# Fitting a nanobody to a plasmid stabilization protein

The surface this nanobody covers on its target, a plasmid stabilization protein, is mostly helical, with a short strand at one edge. It mixes hydrophobic and aromatic side chains with charged ones.

Target sequence: MNVHWTHNAIEHLANIYEYITLNSPTYARQMVDRLTRRSAQIADQPLSGRRVPEYPAEDVRELIENPYRIIYRIKKDRIDVLAVIHGARLMPDAFEKNGG

Starting nanobody: EVQLQASGGGLVQPGGSLRLSCAASGIDFRLLFMSWYRQAPGKQREVVATIFRSGRTKYQDSVEGRFTISRDMAKNTVYLQMNSLKPEDTAVYFCNAVVVTYGLSEYWGQGTQVTVSS

Residues are numbered sequentially along each chain, without an antibody numbering scheme. Target residues are always labelled as such; all others belong to the nanobody. Every structure and binding change here is computed, not measured. Each round edits the working design, the best so far, and is compared with it.

## Round 1: E106D

E106, in CDR3, forms a salt bridge with target R29. As a result of E106D, predicted affinity is neither gained nor lost. The shorter aspartate still makes the bridge, so either acid seems to serve. The working design keeps E106.

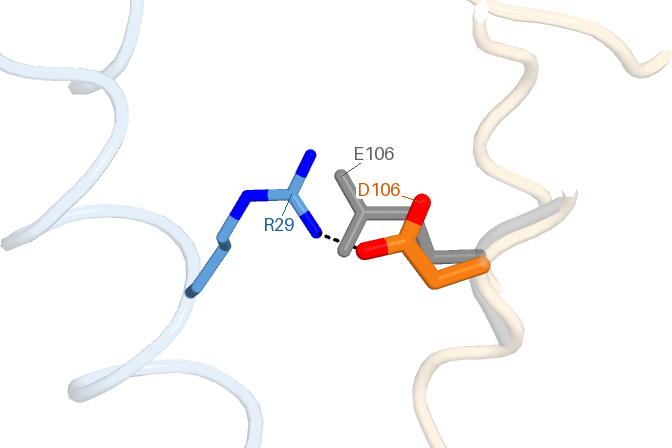
E106D beside target R29, with the old side chain gray, the new one orange and target residues blue. Here and below, any dashes link polar atoms that lie close in one sampled model; the discussion ignores those that don't recur across predictions.

## Round 2: R56G

R56, in CDR2, rests against target L22. In the R56G variant, modelled recognition of the target is intact. Glycine makes no steady contact, which suggests that the arginine's packing contributes little. R56 stays.

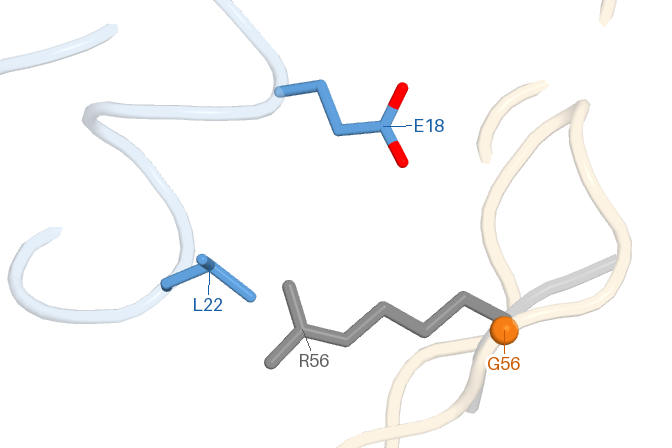
R56G with target E18 and L22.

## Round 3: S54L

S54, also in CDR2, hydrogen-bonds to target E18. The S54L variant is expected to bind about as well as the working design. Leucine gives up the bond and finds no lasting partner. The bond may be worth little because water can satisfy these polar groups too. S54 stays.

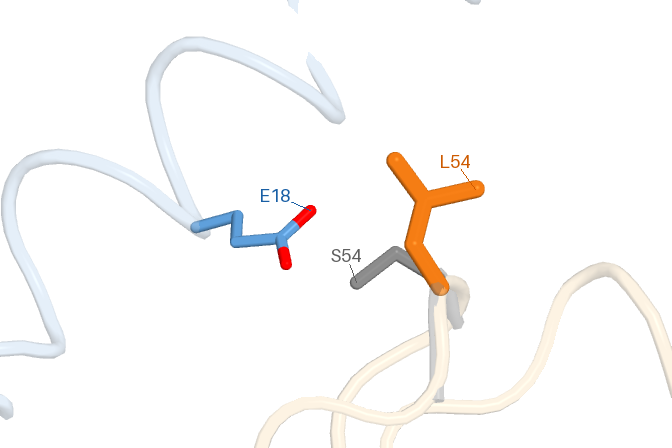
S54L near target E18.

## Round 4: F33L, T101P and Y102S

F33, in CDR1, lies against target A14, Y17 and E18. In CDR3, T101 grazes target I10 and L13, while Y102 leans on target W5. With F33L, T101P and Y102S together, the predicted interaction is weakened.

The variant cannot be placed reliably on the target, so its contacts are unknown. Losing aromatic surface or constraining the loop with proline could be responsible, but the edits cannot be separated. None is kept.

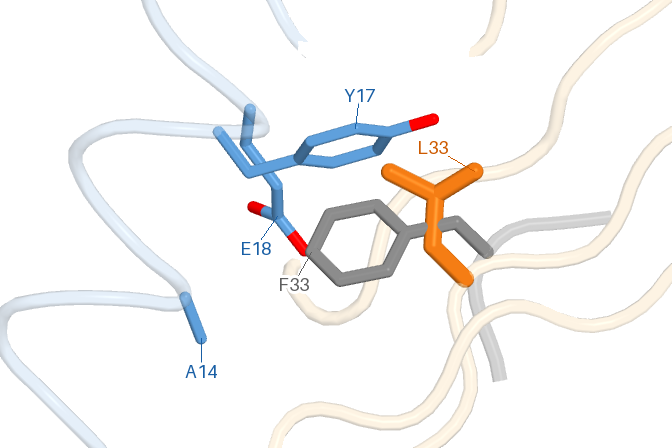
F33L with target A14, Y17 and E18.

## Round 5: T101S

T101 sits at the fringe of target I10 and L13. T101S leaves predicted affinity essentially unchanged. Serine brushes the same residues, so threonine's methyl group appears dispensable. Elsewhere, nanobody Y37 gains a hydrogen bond to target R29, without evident benefit. T101 stays.

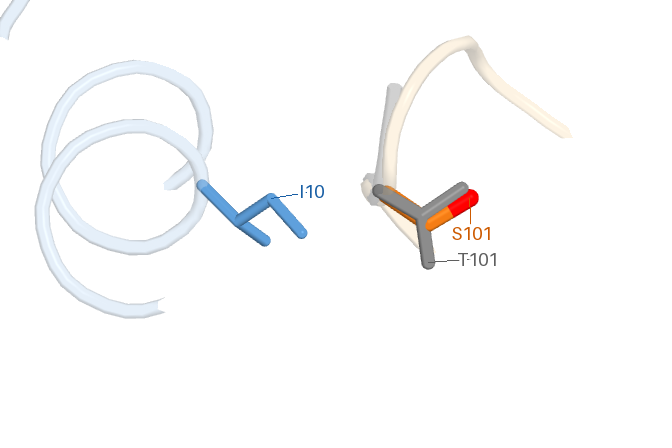
T101S near target I10.

## Round 6: S54E

S54E replaces the hydroxyl that bonds to target E18 with an acid. Modelled recognition holds steady in this variant. E54 puts a like charge near target E18, and R56 loses touch with target L22. Solvent may screen the repulsion, though the contacts do not explain the tolerance. The edit is not kept.

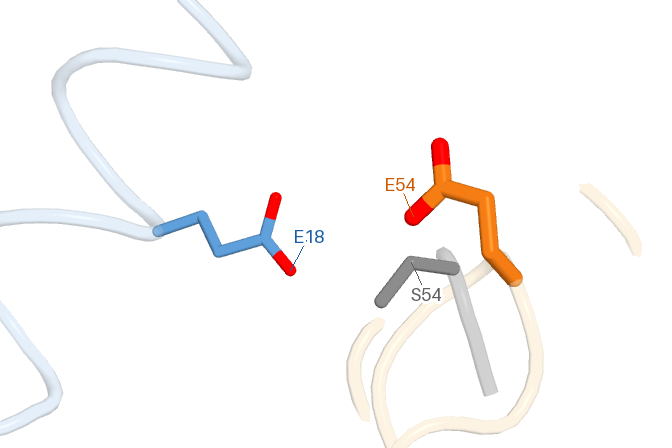
S54E near target E18.

## Round 7: R56Y

R56Y offers target L22 an aromatic ring in place of arginine. The variant is predicted to bind as well as the working design. Tyrosine takes over the packing, and R53 gains a salt bridge to target E18. Extra contacts evidently need not improve a design, and R56 stays.

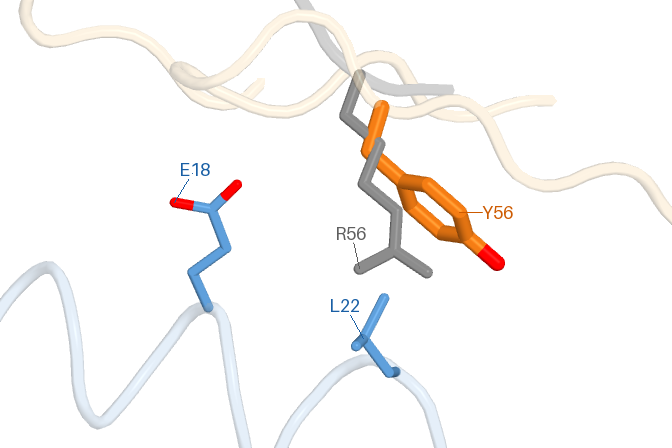
R56Y with target E18 and L22.

## Round 8: R56N

R56N shortens the side chain that reaches target L22 and removes its charge. The computed interaction is preserved. Asparagine only skims target E18, adding to the impression that position 56 carries little load. The working design is unchanged.

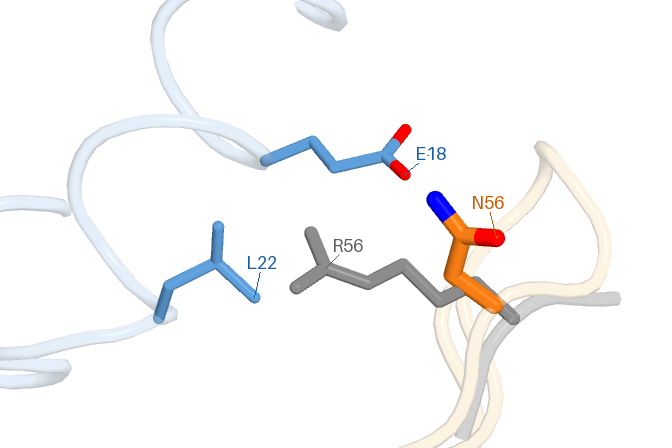
R56N with target E18 and L22.

## Round 9: R53N, S54N and R56L

In CDR2, R53 forms a salt bridge with target E11, S54 bonds to target E18, and R56 meets target L22. R53N, S54N and R56L together bring no clear gain or loss in predicted affinity.

The nanobody shifts. N53 packs against target I10, N54 hydrogen-bonds to target N15, and L56 meets target E18. Nanobody L32 and F52 pick up contacts around target A14, while F33, F52 and V100 each give up some packing. The gains plausibly offset the losses, and the edits are not kept.

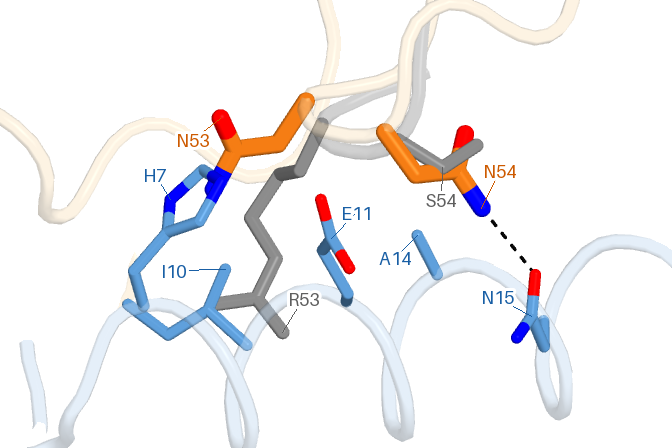
R53N and S54N with target H7, I10, E11, A14 and N15, the old nanobody laid onto the new pose.

## Round 10: S54N

Here S54N alone replaces the serine bonded to target E18. Predicted recognition remains intact. Asparagine makes only glancing contact with that glutamate. Like leucine and glutamate before it, it suggests the serine's bond is optional. S54 stays.

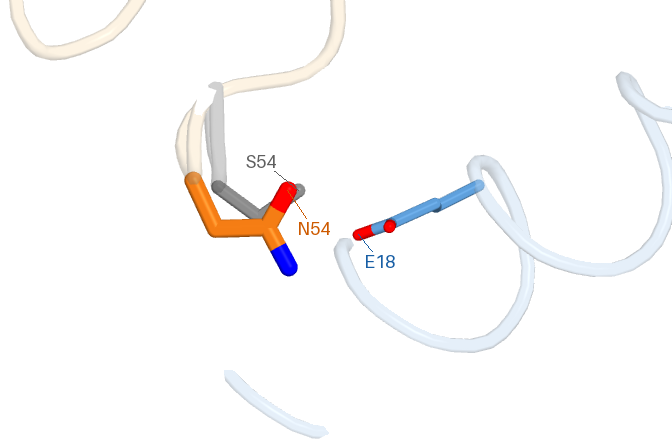
S54N near target E18.

## Round 11: V100W, T101M and Y102A

V100, in CDR3, sits against target L13, A14 and Y17. T101 grazes target I10 and L13, and Y102 contacts target W5. The variant with V100W, T101M and Y102A is expected to bind about as tightly as the working design.

In a shifted pose, W100 packs against target W5, I10, L13 and T36 and hydrogen-bonds to the last of these. M101 has no steady partner, and A102 just reaches target T36. Other contacts are traded, with L104 leaving target Y17 and F33 leaving target E18. The large ring seems to rearrange the interface without improving it. These edits are set aside.

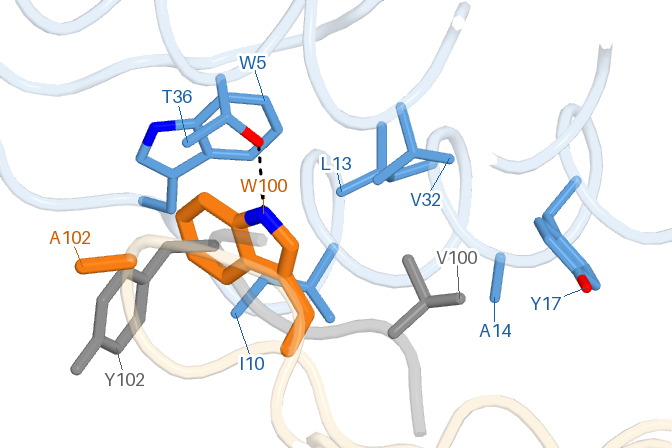
V100W and Y102A with target W5, I10, L13, A14, Y17, V32 and T36.

## Round 12: N96W, V100I and Y102E

N96, at the base of CDR3, has no steady target contact. V100 touches target L13, A14 and Y17, and Y102 touches target W5. With N96W, V100I and Y102E, the predicted interaction is greatly strengthened, and this variant becomes the working design.

I100 keeps valine's partners and also reaches target V32. E102 still packs against target W5 and now hydrogen-bonds to its backbone. W96 only brushes target Y17. Elsewhere, F33 takes over target T21 from F52, and R53 engages target E18, while S54 and R56 lose their contacts.

Fuller hydrophobic packing and a polar anchor on the strand are plausible reasons, but no edit can be credited alone.

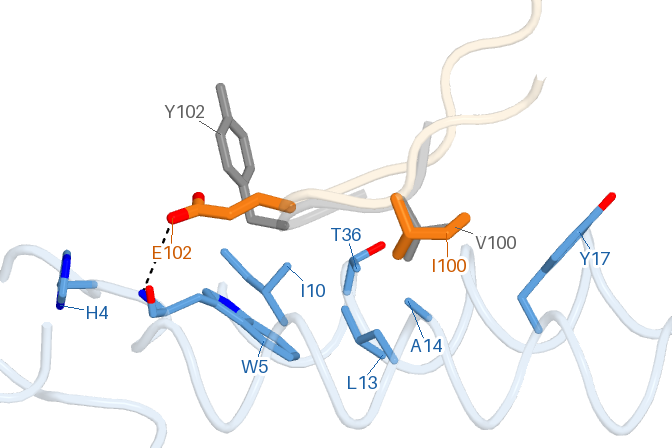
V100I and Y102E with target H4, W5, I10, L13, A14, Y17 and T36.

## Round 13: F33Y

F33 now lies against target Y17, E18 and T21. As a result of F33Y, predicted affinity falls sharply. The nanobody moves, and Y33 retains only target Y17. F52 leaves target L22, and R53 loses its bond to target N15 and its packing on target E18. The added hydroxyl probably does not fit this closely packed spot. F33 stays.

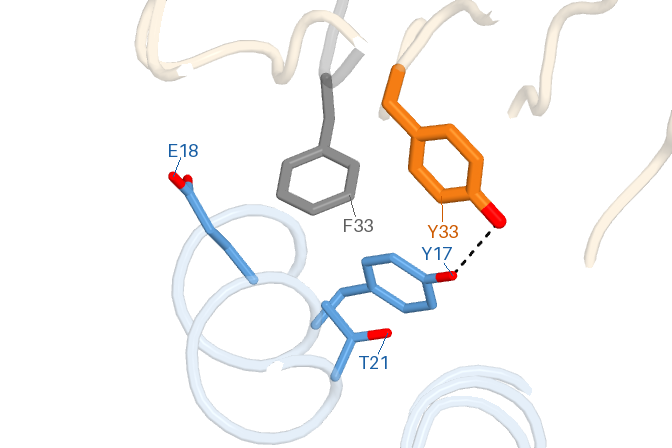
F33Y with target Y17, E18 and T21.

## Round 14: R53S, V98S and E102H

R53 now bridges target E11 and E18, hydrogen-bonds to target N15 and packs against target A14. V98, in CDR3, touches target Y17, and E102 holds target W5. In the variant with R53S, V98S and E102H, modelled recognition is far poorer.

No dependable pose emerges. The edits alter charge pairing, hydrophobic packing and the strand anchor at once, so any of them might be responsible. All are discarded.

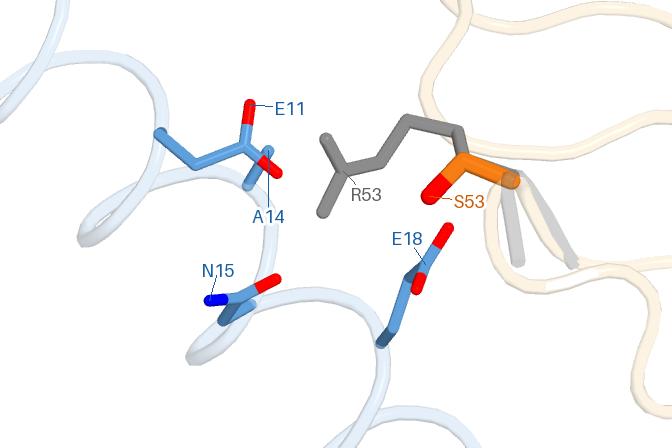
R53S with target E11, A14, N15 and E18, the variant laid onto the earlier design's pose.

## Round 15: L104Y

L104, in CDR3, packs against target Y17 and R29. The L104Y variant is predicted to bind more tightly than the working design, and replaces it. Tyrosine keeps the same partners, and R56 regains target L22. A broad ring may suit the neighbouring aromatic and arginine side chains better than leucine does, although the contacts alone do not establish this.

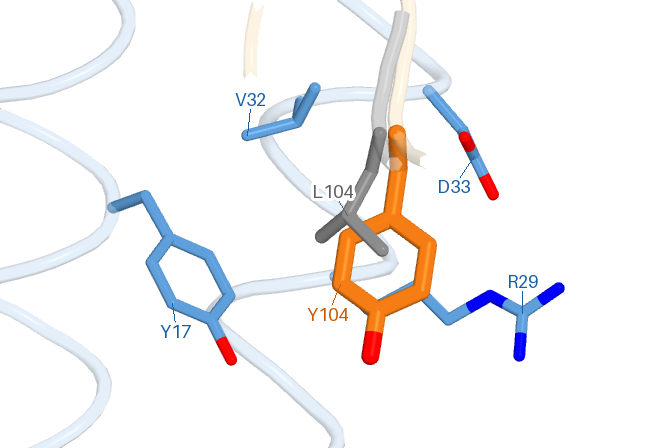
L104Y with target Y17, R29, V32 and D33.

## Round 16: V98L

V98 rests on target Y17. In the V98L variant, the computed interaction is much weakened. Leucine touches the same tyrosine, so the contacts offer no explanation. The space may suit compact, beta-branched valine better than a longer side chain. V98 stays.

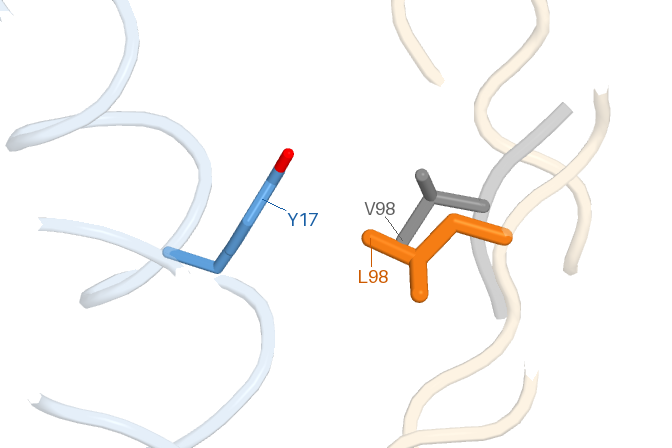
V98L beside target Y17.

## Round 17: F52L

F52, in CDR2, packs against target E18 and L22. With F52L, predicted affinity stays about level. Leucine keeps both partners, suggesting that a ring is unnecessary here. F33 trades target T21 for target A14, and S54 bonds to target E18, while R53 loses target A14 and N15. F52 stays.

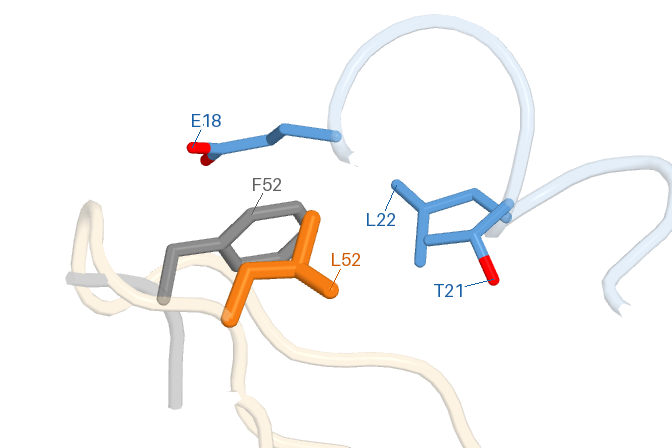
F52L with target E18, T21 and L22.

## Round 18: F52L, R56K and G103S

F52 contacts target E18 and L22, and R56 shares the latter. G103, in CDR3, lightly touches target V32 and T36. In the variant with F52L, R56K and G103S, predicted recognition is intact.

L52 and S103 keep their predecessors' contacts, K56 has no steady partner, and the neighbours adjust much as with F52L alone. These conservative swaps appear tolerated, but are not adopted.

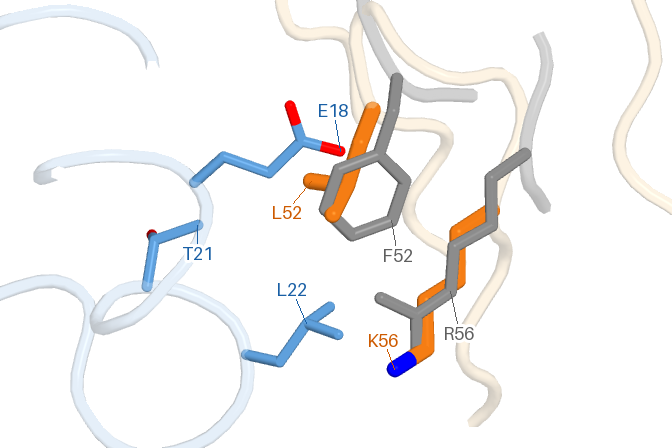
F52L and R56K with target E18, T21 and L22.

## What this target wants

The best design comes from round 15 and carries N96W, V100I, Y102E and L104Y. It is predicted to bind far better than the start, with a confidently modelled interface.

Final nanobody: EVQLQASGGGLVQPGGSLRLSCAASGIDFRLLFMSWYRQAPGKQREVVATIFRSGRTKYQDSVEGRFTISRDMAKNTVYLQMNSLKPEDTAVYFCWAVVITEGYSEYWGQGTQVTVSS

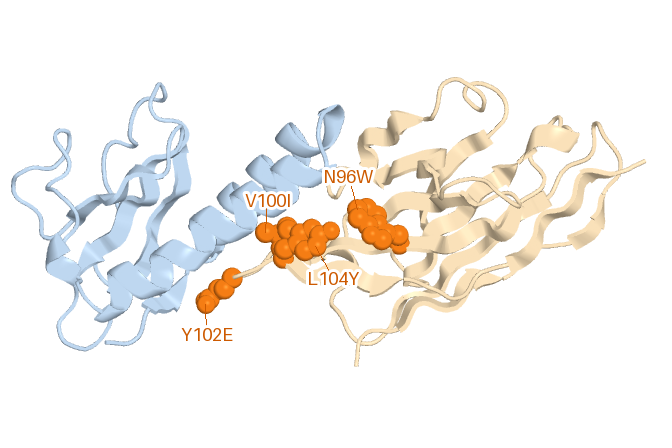
The final complex, with the target pale blue, the nanobody pale orange and side chains that differ from the start as orange spheres.

The predictions favor a closely fitted hydrophobic cluster around target Y17: phenylalanine at 33, valine at 98, isoleucine at 100 and tyrosine at 104, which also meets target R29. Around it, the favored design has arginine at 53 pairing with target E11 and E18, and glutamate at 102 bonding to the backbone of target W5. The evidence for W96, I100 and E102 applies only to the set, and R53 was never tested alone.

Position 52 accepts phenylalanine or leucine against target L22, while positions 54 and 56 tolerate varied chemistry. The predictions argue against adding a hydroxyl at 33, lengthening 98 to leucine, or stripping away several of the main contacts at once.